The binder covers a patch of the target where a helix, rich in arginine and lysine but with hydrophobic side chains among them, lies alongside two loop regions. One loop offers an isoleucine and a phenylalanine, the other a valine and an aspartate. The target is a serine hydrolase domain-containing protein from Sordariomycetes, and the design is a helical minibinder of 85 residues.

Target sequence: MPPTKAILCLHGGGTSGNIFRMQLAKIRLQLKDEFEFVFMDAPYPADAGPGILPIFAAAAPFFGWFGGSSADIDGRLETINTSVRAAIEGWAASRTTLATIVGILAFSEGALAASMLLWQQERGRLPWLPVVRFAVLISCFFPDQAAAYMAADEAATGHERTLIRVPTLHLHGRQDFALARMRKLVSERCDPDTARVVDFNGEQKAIETLLQVDGDNKLMILLGFALTASPM

Starting binder: MKNLDDFEELYNDFKGMSAEQLKAFLEKISLNLEEAIKDYKKYGLDLDKLTDEEYVVFFAVYLESASTKTHEEIKELYKKYLKKQ

Predicted complex (target, then binder):
């Protein structure tokens, strides 16, 4: 029986949907009876991100969500919204199953895109975006430019600070240089009743620890959260 | 559970990559690769001598089995699945 639940996967900056699919190979196999995994490319061409070359040199081109430095968050967010909508609609039109998107799994720049999609949805925007039951946000740092945009938008529309209330699992590396900014996202924009944070020890980034093929503990954290958040 | 279908899915995901690329990827996602390489040499499997196609078979077996099986068991699975390709 094919799964009835799907996870939308948003890759990091300077990579691609296909690269993320390959990186998630073991996770996809562990969860294939429960979830279909849906991949897309971010809208902007980008140089390869850290650690992508030489491994994935043949998988060029690479993409990013917010473009280069000094990019306008407002214009970039509109393009992200359009691109994500097209990817979801394209997947829905071509799929052979009745699966529905119930979750998001996103890394780094892709996790920021996911957070801003969920924030917009909480504000009553993006009626085309499925109401997910959970999001897994890996190494999602929160730059001041994004924080300022969200605050300015709320001020301009007369709304109080909007929290993401969807259950979120945040995966952080304790030695990540951006840890404070990752924690800032959680403290400022996530409902404390629905957000959970897991800090990984060691020198490796959270994504590399999660993807380790000879260690199972991190897969069990992801599996437990995803299944609990979407029991059907 | 894991079975032959899991191997085939992984093999299809990674066929077309070179042994050099696959080794570099394993180095990123494995804690025990150096020790594993030494063990495989003791069992008569020199990973540095595999063709690209042979490495894809090994990579798929290792990716699926490294958390649950010994290096000797993984070597035997590799030989089994290589014959089926």
């Amino acid at each position: 029986m094919p799964p009835t639940k799907a996870i939308l996967c948003l890759h990091g900056g300077g990579t691609s949907g296909n690269i993320f699919r390959m990186q998630l190979a073991k996770i996809r196999l562990q969860l294939k009876d429960e979830f279909e995994f849906v991949f897309m490319d971010a809208p902007y061409p980008a140089d390869a991100g850290p650690g992508i070359l030489p491994i994935f040199a043949a998988a060029a081109p690479f993409f990013g969500w917010f473009g280069g430095s000094s990019a306008d968050i407002d214009g970039r967010l509109e393009t992200i919204n359009t691109s994500v909508r097209a990817a979801i609609e394209g997947w829905a039109a071509s799929r052979t199953t009745l699966a529905t998107i119930v979750g998001i799994l996103a890394f780094s720049e892709g996790a920021l895109a996911a957070s801003m999609l969920l924030w917009q949805q909480e504000r009553g925007r993006l009626p085309w975006l499925p109401v997910v039951r959970f999001a897994v946000l890996i190494s999602c740092f929160f730059p001041d430019q994004a924080a300022a945009y969200m605050a300015a938008d709320e001020a301009a529309t007369g709304h109080e600070r909007t929290l993401i209330r969807v259950p979120t699992l945040h995966l952080h590396g304790r030695q990540d240089f951006a840890l404070a900014r990752m924690r800032k996202l959680v403290s400022e924009r996530c409902d404390p009743d629905t957000a959970r944070v897991v800090d990984f020890n060691g020198e490796q980034k959270a994504i590399e620890t999660l993807l380790q093929v000879d260690g199972d503990n991190k897969l069990m954290i992801l599996l437990g959260f995803a299944l609990t958040a979407s029991p059907m | 559970m894991k079975n032959l279908d899991d191997f085939e899915e992984l093999y299809n995901d990674f066929k077309g990559m070179s042994a050099e690329q696959l080794k570099a990827f394993l180095e990123k996602i494995s804690l025990n690769l150096e020790e594993a390489i030494k063990d495989y040499k003791k069992y008569g499997l020199d990973l540095d001598k595999l063709t690209d196609e042979e490495y894809v078979v090994f990579f798929a077996v290792y990716l699926e089995s490294a958390s649950t099986k010994t290096h000797e068991e993984i070597k035997e699975l590799y030989k089994k699945y290589l014959k089926k390709q």

All structures and binding effects described here are computed predictions, and none has been measured. Each variant is built on the reference, meaning the best design so far, and compared with it. Residues belong to the binder unless identified as the target's.

## Variant 1: I29A+S30A

Ile29, at the end of helix 2, rests against the target's Leu211 and Val213 and shares a backbone hydrogen bond with the latter. Ser30, in the following loop, hydrogen-bonds to target Asp214. The model says I29A+S30A greatly weakens the interface.

No reliable bound arrangement emerges. Alanine probably leaves too little hydrophobic bulk at position 29, although losing the serine hydroxyl may contribute.

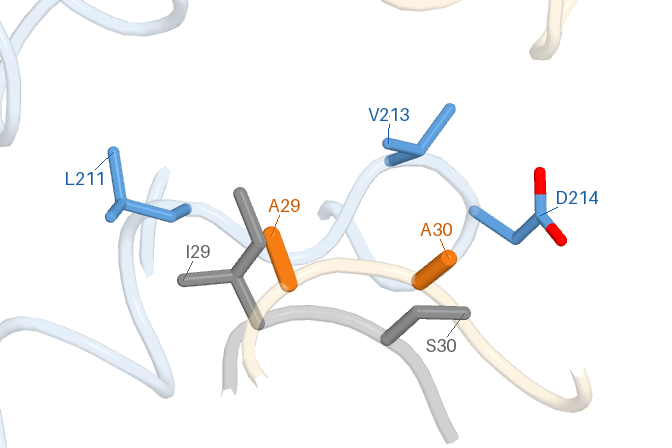
I29A+S30A, with old side chains in gray, new ones in orange, and the target's Leu211, Val213 and Asp214 in blue. Throughout, dashed lines are the polar contacts of just the one model drawn; the description keeps to bonds found in a majority of the models.

## Variant 2: E8K+A24L

Glu8 in helix 1 has no steady target contact, while Ala24 in helix 2 touches target Ile55. The predicted effect of E8K+A24L on binding, judged against the reference, is an improvement, and both substitutions are kept.

Leu24 still meets target Ile55, Lys8 finds no partner, and Tyr62 gains a hydrogen bond to target Asp214. The larger leucine plausibly buries more hydrophobic surface, though its effect is not tested alone.

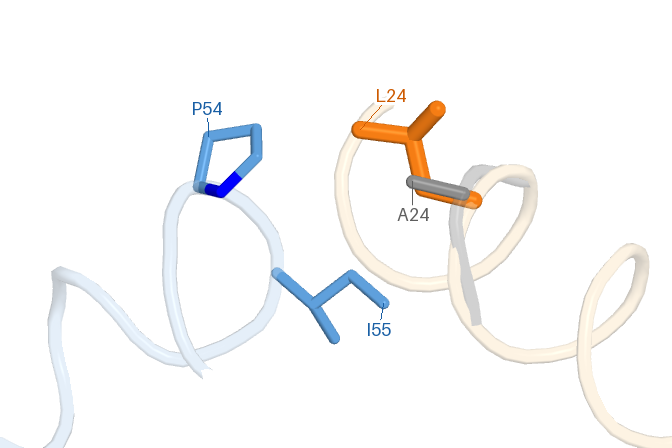
A24L beside the target's Pro54 and Ile55.

## Variant 3: F14R+L24Y+S67L

Phe14 in helix 1 lies on the target's Met22 and Ala25, and Leu24 on its Ile55. The loop residue Ser67 hydrogen-bonds to target Lys26 and, backbone to backbone, to target Val213. Assessed in the model, F14R+L24Y+S67L falls far short of the reference.

The binder cannot be placed with confidence. Putting charged arginine on a hydrophobic patch is one likely cost, but either other substitution could share the blame.

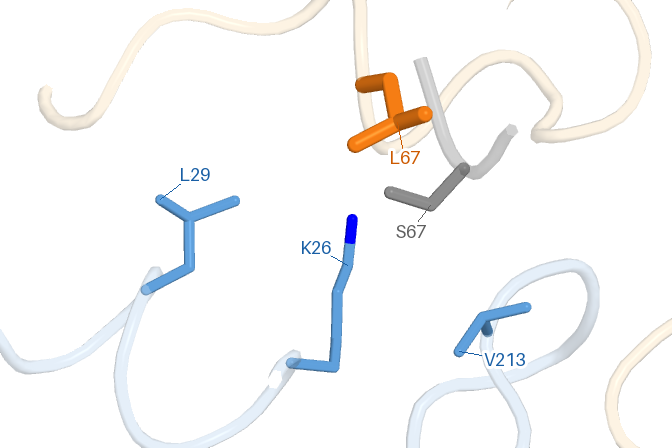
S67L, overlaid on the reference pose, near the target's Lys26, Leu29 and Val213.

## Variant 4: E9K+D13E+F25N

In helix 1, Glu9 forms salt bridges with the target's Arg28 and Lys32, and Asp13 with its Arg21 and Arg28. Phe25 in helix 2 covers the target's Gln23, Ile55 and Phe56. Once E9K+D13E+F25N is introduced, the predicted interaction weakens sharply.

There is no dependable complex to inspect. Possibly lysine repels the basic helix, glutamate is too long for its site, or small, polar asparagine cannot replace an aromatic ring.

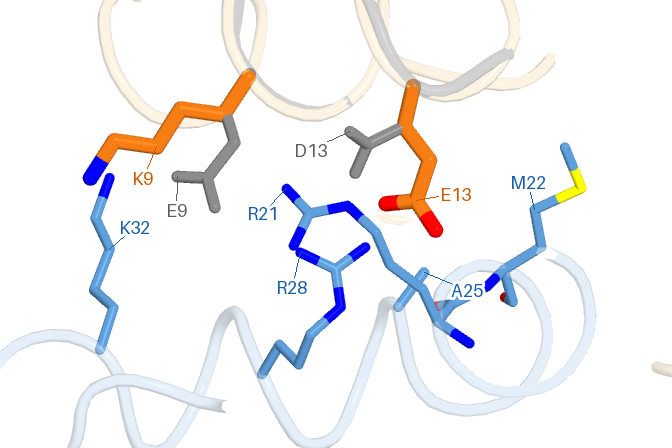
E9K+D13E, overlaid on the reference pose, facing the target's Arg21, Arg28 and Lys32.

## Variant 5: K28G+I29L

Lys28 in helix 2 reaches the target's Gly51 backbone and Ile55 and pairs with its Glu208, while Ile29 holds target Val213. According to the model, K28G+I29L severely weakens the interface.

The binding mode becomes uncertain. Glycine may loosen the helix, and leucine, despite matching isoleucine in size, branches differently and may fit less well.

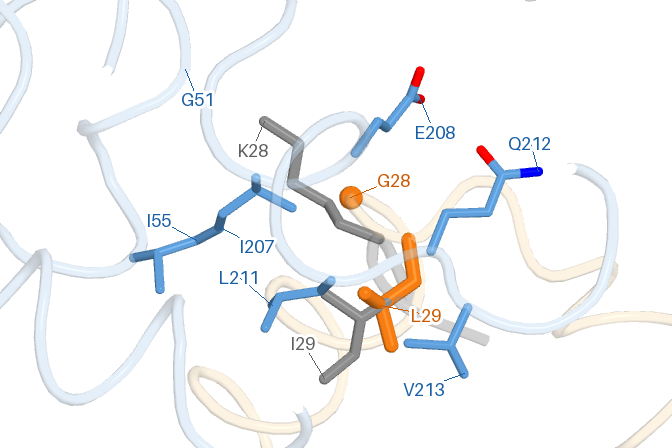
K28G+I29L among the target's Ile55, Glu208, Leu211 and Val213.

## Variant 6: D13Q+F14L+E64K

Asp13 bridges the target's Arg21 and Arg28, and Phe14 covers its Met22 and Ala25. Glu64 in helix 4 touches target Leu29 and bonds through its backbone to target Lys26. Relative to the reference, the computed effect of D13Q+F14L+E64K is a large reduction in binding.

No convincing placement is found. Removing two acids and adding a lysine probably suits the positively charged target helix poorly, and leucine offers less surface than phenylalanine.

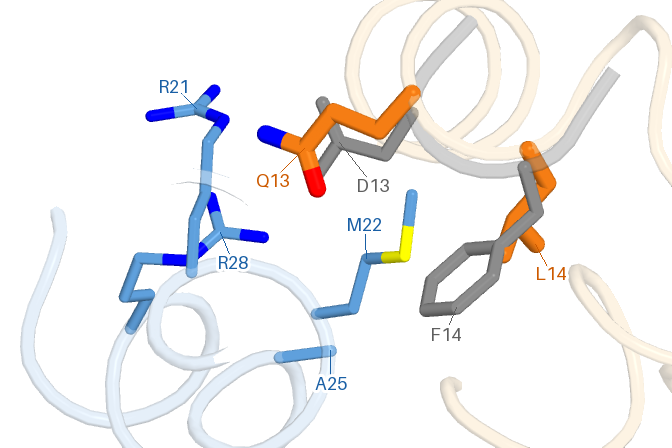
D13Q+F14L, overlaid on the reference pose, with the target's Arg21, Met22, Ala25 and Arg28.

## Variant 7: A36K+S65F

Neither Ala36 in helix 3 nor Ser65 in helix 4 contacts the target consistently. With A36K+S65F, the binder is predicted to outperform the reference, and it takes over that role.

Lys36 forms a salt bridge with target Asp214, while Asn32 gives up its hydrogen bonds to that residue. Phe65 only grazes target Lys26. The long lysine reaching an acid is an appealing explanation, but the two substitutions are not separated here.

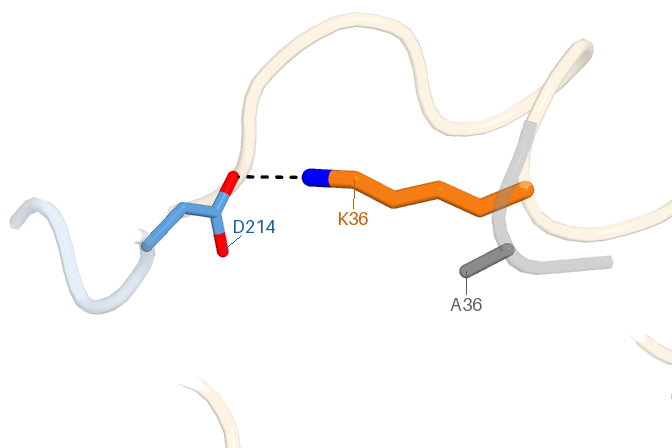
A36K and the target's Asp214.

## Variant 8: Q21N+L31K

Gln21 in helix 2 skims the target loop around Pro54 and Ile55. The loop residue Leu31 leans on target Gln212 and bonds through its backbone to target Asp214. Once Q21N+L31K is introduced, the modelled interaction strengthens, giving a new reference.

Asn21 hydrogen-bonds to the backbone of target Pro54 and sits against target Ile55. Lys31 keeps the backbone bond but loses the packing. The shorter amide at position 21 may be better placed to meet the loop, though Lys31 could also help.

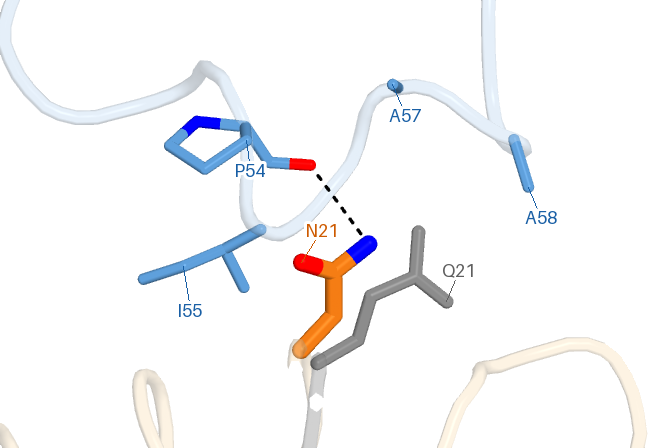
Q21N beside the target's Pro54, Ile55, Ala57 and Ala58.

## Variant 9: D13I+F65A

Asp13 pairs with the target's Arg21 and Arg28, whereas Phe65 only brushes its Lys26. The model says D13I+F65A leaves a much weaker interface.

Ile13 touches target Met22, but both salt bridges vanish, as does the one from Glu9 to target Arg28. Ala65 makes no lasting contact. Added hydrophobic contact seems a poor exchange for an acid between two arginines.

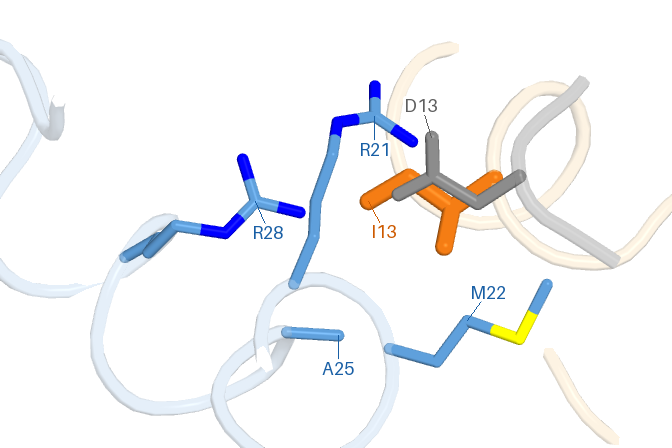
D13I near the target's Arg21, Met22 and Arg28.

## Variant 10: F14H+L63A

Phe14 spans the target's Met22 and Ala25. Leu63 in helix 4 presses on target Val213, and its backbone bonds to target Lys26. The expected effect of F14H+L63A is a steep drop in binding from the reference.

His14 retains only target Met22, and Ala63 only target Val213. Lys28 also loses its bonds to the target's Glu208 and Gln212. Smaller, less hydrophobic side chains probably fill this region incompletely.

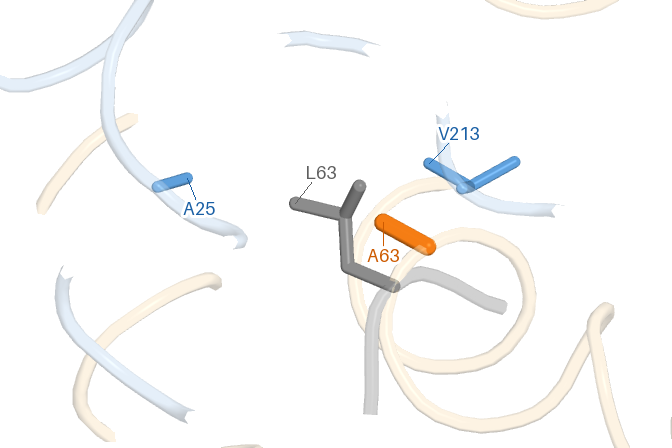
L63A with the target's Ala25 and Val213.

## Variant 11: L10P+S30Q

Leu10 in helix 1 lightly touches the target's Ala25 and Leu29, and Ser30 now only skirts the target loop from Gln212 to Asp214. On computational assessment, the L10P+S30Q binder underperforms the reference.

Pro10 meets target Leu29 and Gln30 hydrogen-bonds to target Asp214, but Lys31 loses its bond to that aspartate, and Asp6 and Glu9 each lose a contact. Proline, which lacks a backbone amide hydrogen, may distort helix 1 enough to outweigh the gains.

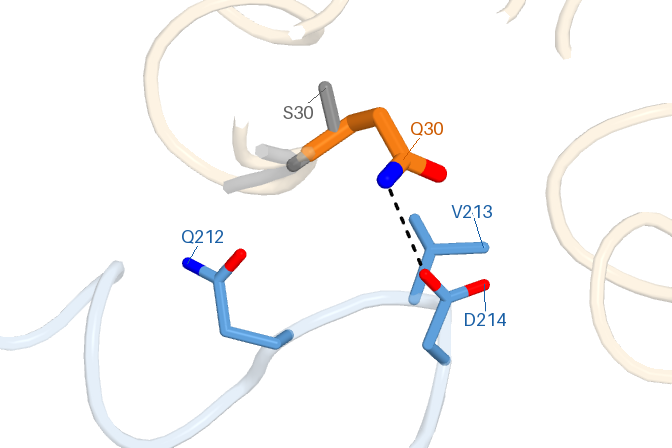
S30Q alongside the target's Gln212, Val213 and Asp214.

## Variant 12: M17V+I29S+Y62E

Met17, in a loop, covers the target's Ile55 and Phe56, and Ile29 its Leu211 and Val213. Tyr62 in helix 4 touches target Val213 and hydrogen-bonds to target Asp214. With M17V+I29S+Y62E in place, the computed interaction weakens greatly.

Val17 hardly reaches target Ile55, Ser29 keeps only target Leu211, and Glu62 has no stable contact. Stripping hydrophobic cover from both target loops is the likely cause, and Glu62 may also be repelled by target Asp214.

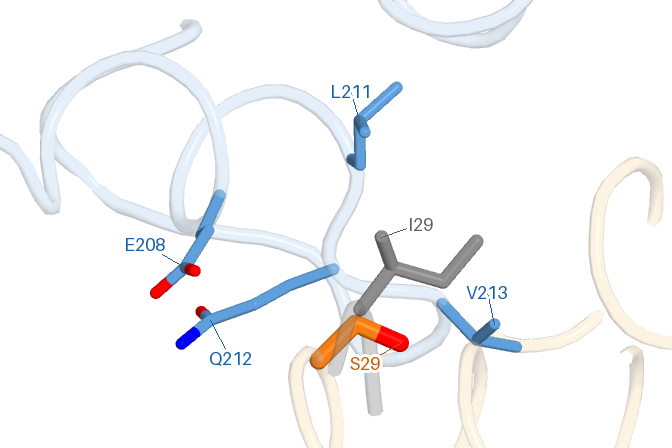
I29S near the target's Leu211, Gln212 and Val213.

## Variant 13: E9N+K28E+F65H

Glu9 pairs with the target's Arg28 and Lys32. Lys28 touches target Ile55, pairs with target Glu208 and bonds through its backbone to target Gln212. Phe65 grazes target Lys26. The model says E9N+K28E+F65H leaves interface strength about the same, so the reference stays.

Asn9 disengages, Glu28 keeps only the backbone bond, and His65 remains marginal. The contacts do not explain why so many losses cost so little. These salt bridges may simply contribute less than their appearance suggests.

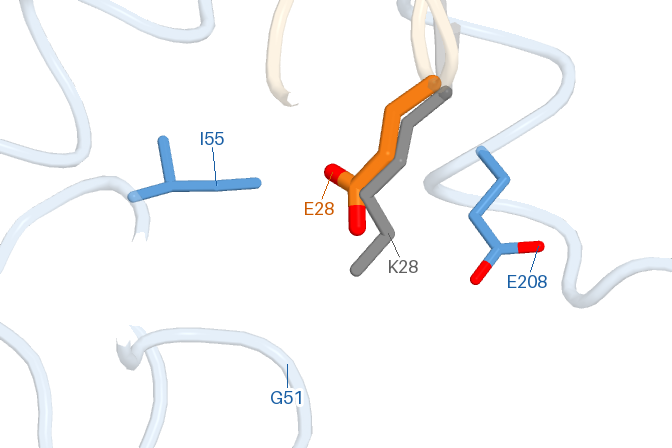
K28E with the target's Gly51, Ile55 and Glu208.

## Variant 14: E9D+L63D

Glu9 faces the target's Arg28 and Lys32, while Leu63 links its Lys26 and Val213. Judged against the reference, E9D+L63D brings a large reduction in predicted binding.

The model settles on no trustworthy complex. Since position 9 accepts asparagine in the preceding variant, suspicion falls mainly on Asp63, which would put a charge against the target's hydrophobic valine.

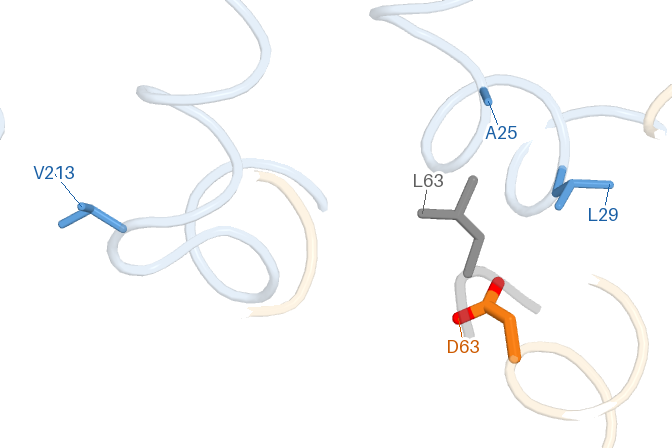
L63D among the target's Ala25, Leu29 and Val213.

## Variant 15: D6S+F25Y

Asp6 in helix 1 touches target Leu29 and pairs with target Lys32. Phe25 lies on the target's Gln23, Ile55 and Phe56. Assessed in the model, D6S+F25Y performs like the reference and is not carried forward.

Ser6 loses the salt bridge, while Tyr25 still covers the target's Ile55 and Phe56. Keeping an aromatic ring apparently suffices at position 25, and the charge at position 6 looks dispensable.

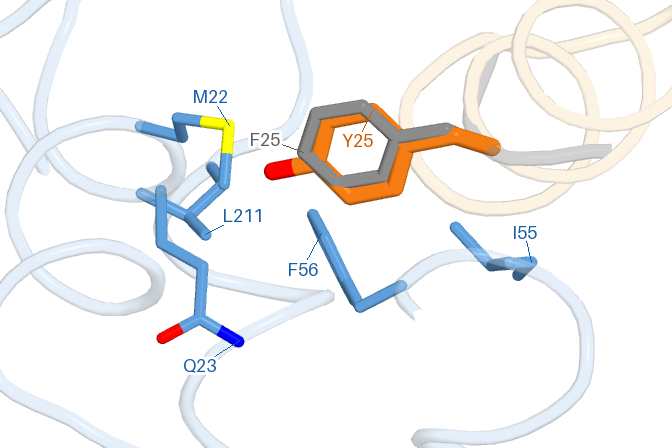
F25Y beside the target's Gln23, Ile55 and Phe56.

## Variant 16: K2R+F14Y+L63F

Lys2, near the amino terminus, pairs with target Asp33. Phe14 sits on the target's Met22 and Ala25, and Leu63 contacts its Lys26 and Val213. Once K2R+F14Y+L63F is introduced, the predicted interaction becomes far weaker.

Tyr14 hydrogen-bonds to the backbone of target Met22, and Phe63 spreads over the target's Ala25, Lys26 and Val213. However, Arg2 forms no salt bridge, and positions 63 and 64 lose their backbone bonds to target Lys26. The larger side chains may disturb a close fit even while adding contacts.

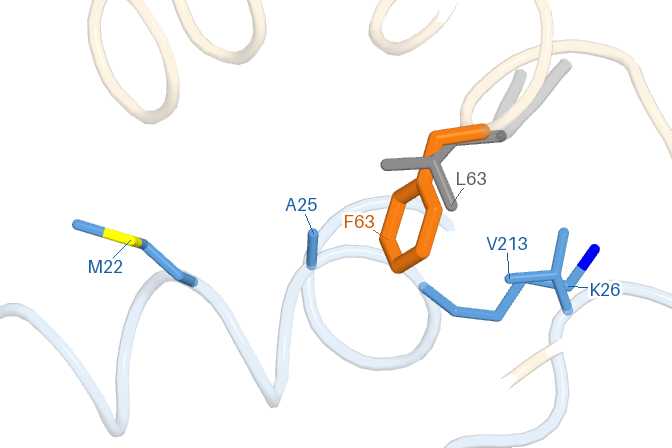
L63F with the target's Met22, Ala25, Lys26 and Val213.

## Variant 17: K2E+E64I+A66G

Lys2 pairs with target Asp33, and Glu64 contacts the target's Lys26 and Leu29. Ala66, ending helix 4, just reaches the target's Val213 and Asp214. The model says K2E+E64I+A66G strengthens the interface, and all three substitutions are kept.

Ile64 rests on target Leu29 without the backbone bond to target Lys26, while Glu2 and Gly66 have no regular partners. Isoleucine may suit a leucine neighbour better than glutamate does, but the contacts do not establish where the gain comes from.

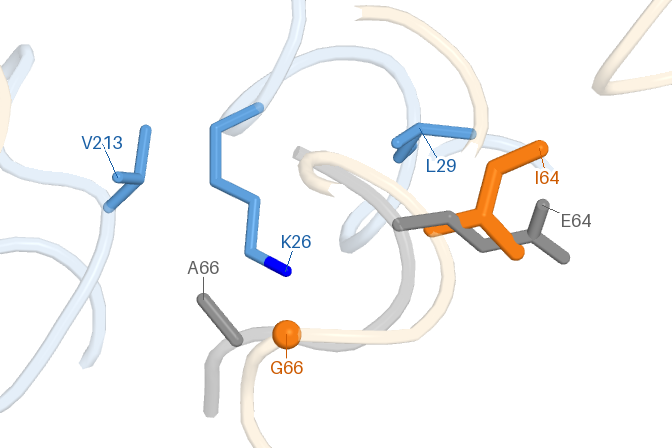
E64I+A66G near the target's Lys26, Leu29 and Val213.

## Variant 18: F25Y+K31H

Phe25 covers the target's Ile55 and Phe56, and the Lys31 backbone bonds to its Asp214. The predicted effect of F25Y+K31H on binding is neutral, so the reference is retained.

Tyr25 and His31 preserve those contacts, and the histidine also leans on target Asp214. Position 31 probably tolerates change because its hydrogen bond comes from the main chain.

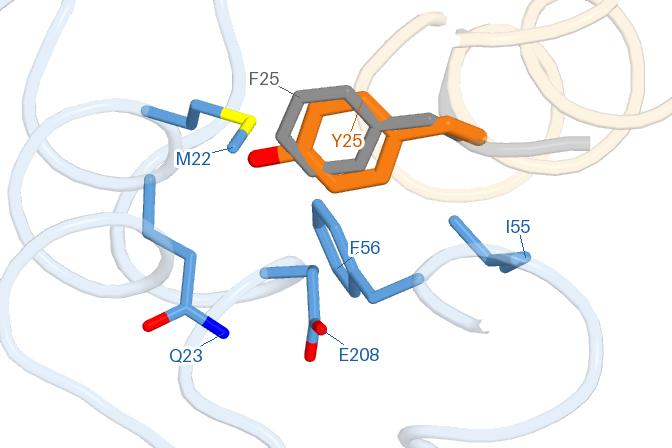
F25Y among the target's Met22, Gln23, Ile55 and Phe56.

## What this target wants from a binder

The best design is variant 17, which carries K2E+E8K+Q21N+A24L+L31K+A36K+E64I+S65F+A66G relative to the start. It is predicted to bind far better than the starting binder, with a confidently modelled interface.

Final sequence: MENLDDFKELYNDFKGMSAENLKLFLEKISKNLEEKIKDYKKYGLDLDKLTDEEYVVFFAVYLIFGSTKTHEEIKELYKKYLKKQ

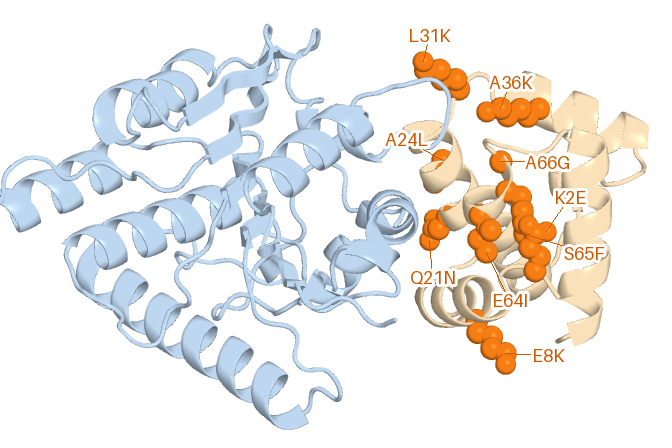
The final complex, with the target in pale blue, the binder in pale orange and the substituted side chains as orange spheres.

The predictions favor closely fitted hydrophobic residues: Phe14 on the target's Met22 and Ala25, Ile29 on its Leu211 and Val213, and Leu63 on that same valine. They also favor Asp13 between the target's Arg21 and Arg28. Every variant altering one of these four fares much worse, although always with other substitutions present.

Around them, the target's Ile55 and Phe56 suit hydrophobic cover from Met17, Leu24 and either phenylalanine or tyrosine at position 25. The favored combinations also place a short amide at 21 by the target's Pro54 backbone, a lysine at 36 by its Asp214, and an isoleucine at 64 against its Leu29. The salt bridges from positions 2, 6, 9 and 28 appear negotiable, as does the side chain at 31.

The predictions argue against replacing the aspartate at 13, putting proline in helix 1, and shrinking, enlarging or adding polarity to the closely fitted hydrophobic residues, even when doing so creates new contacts.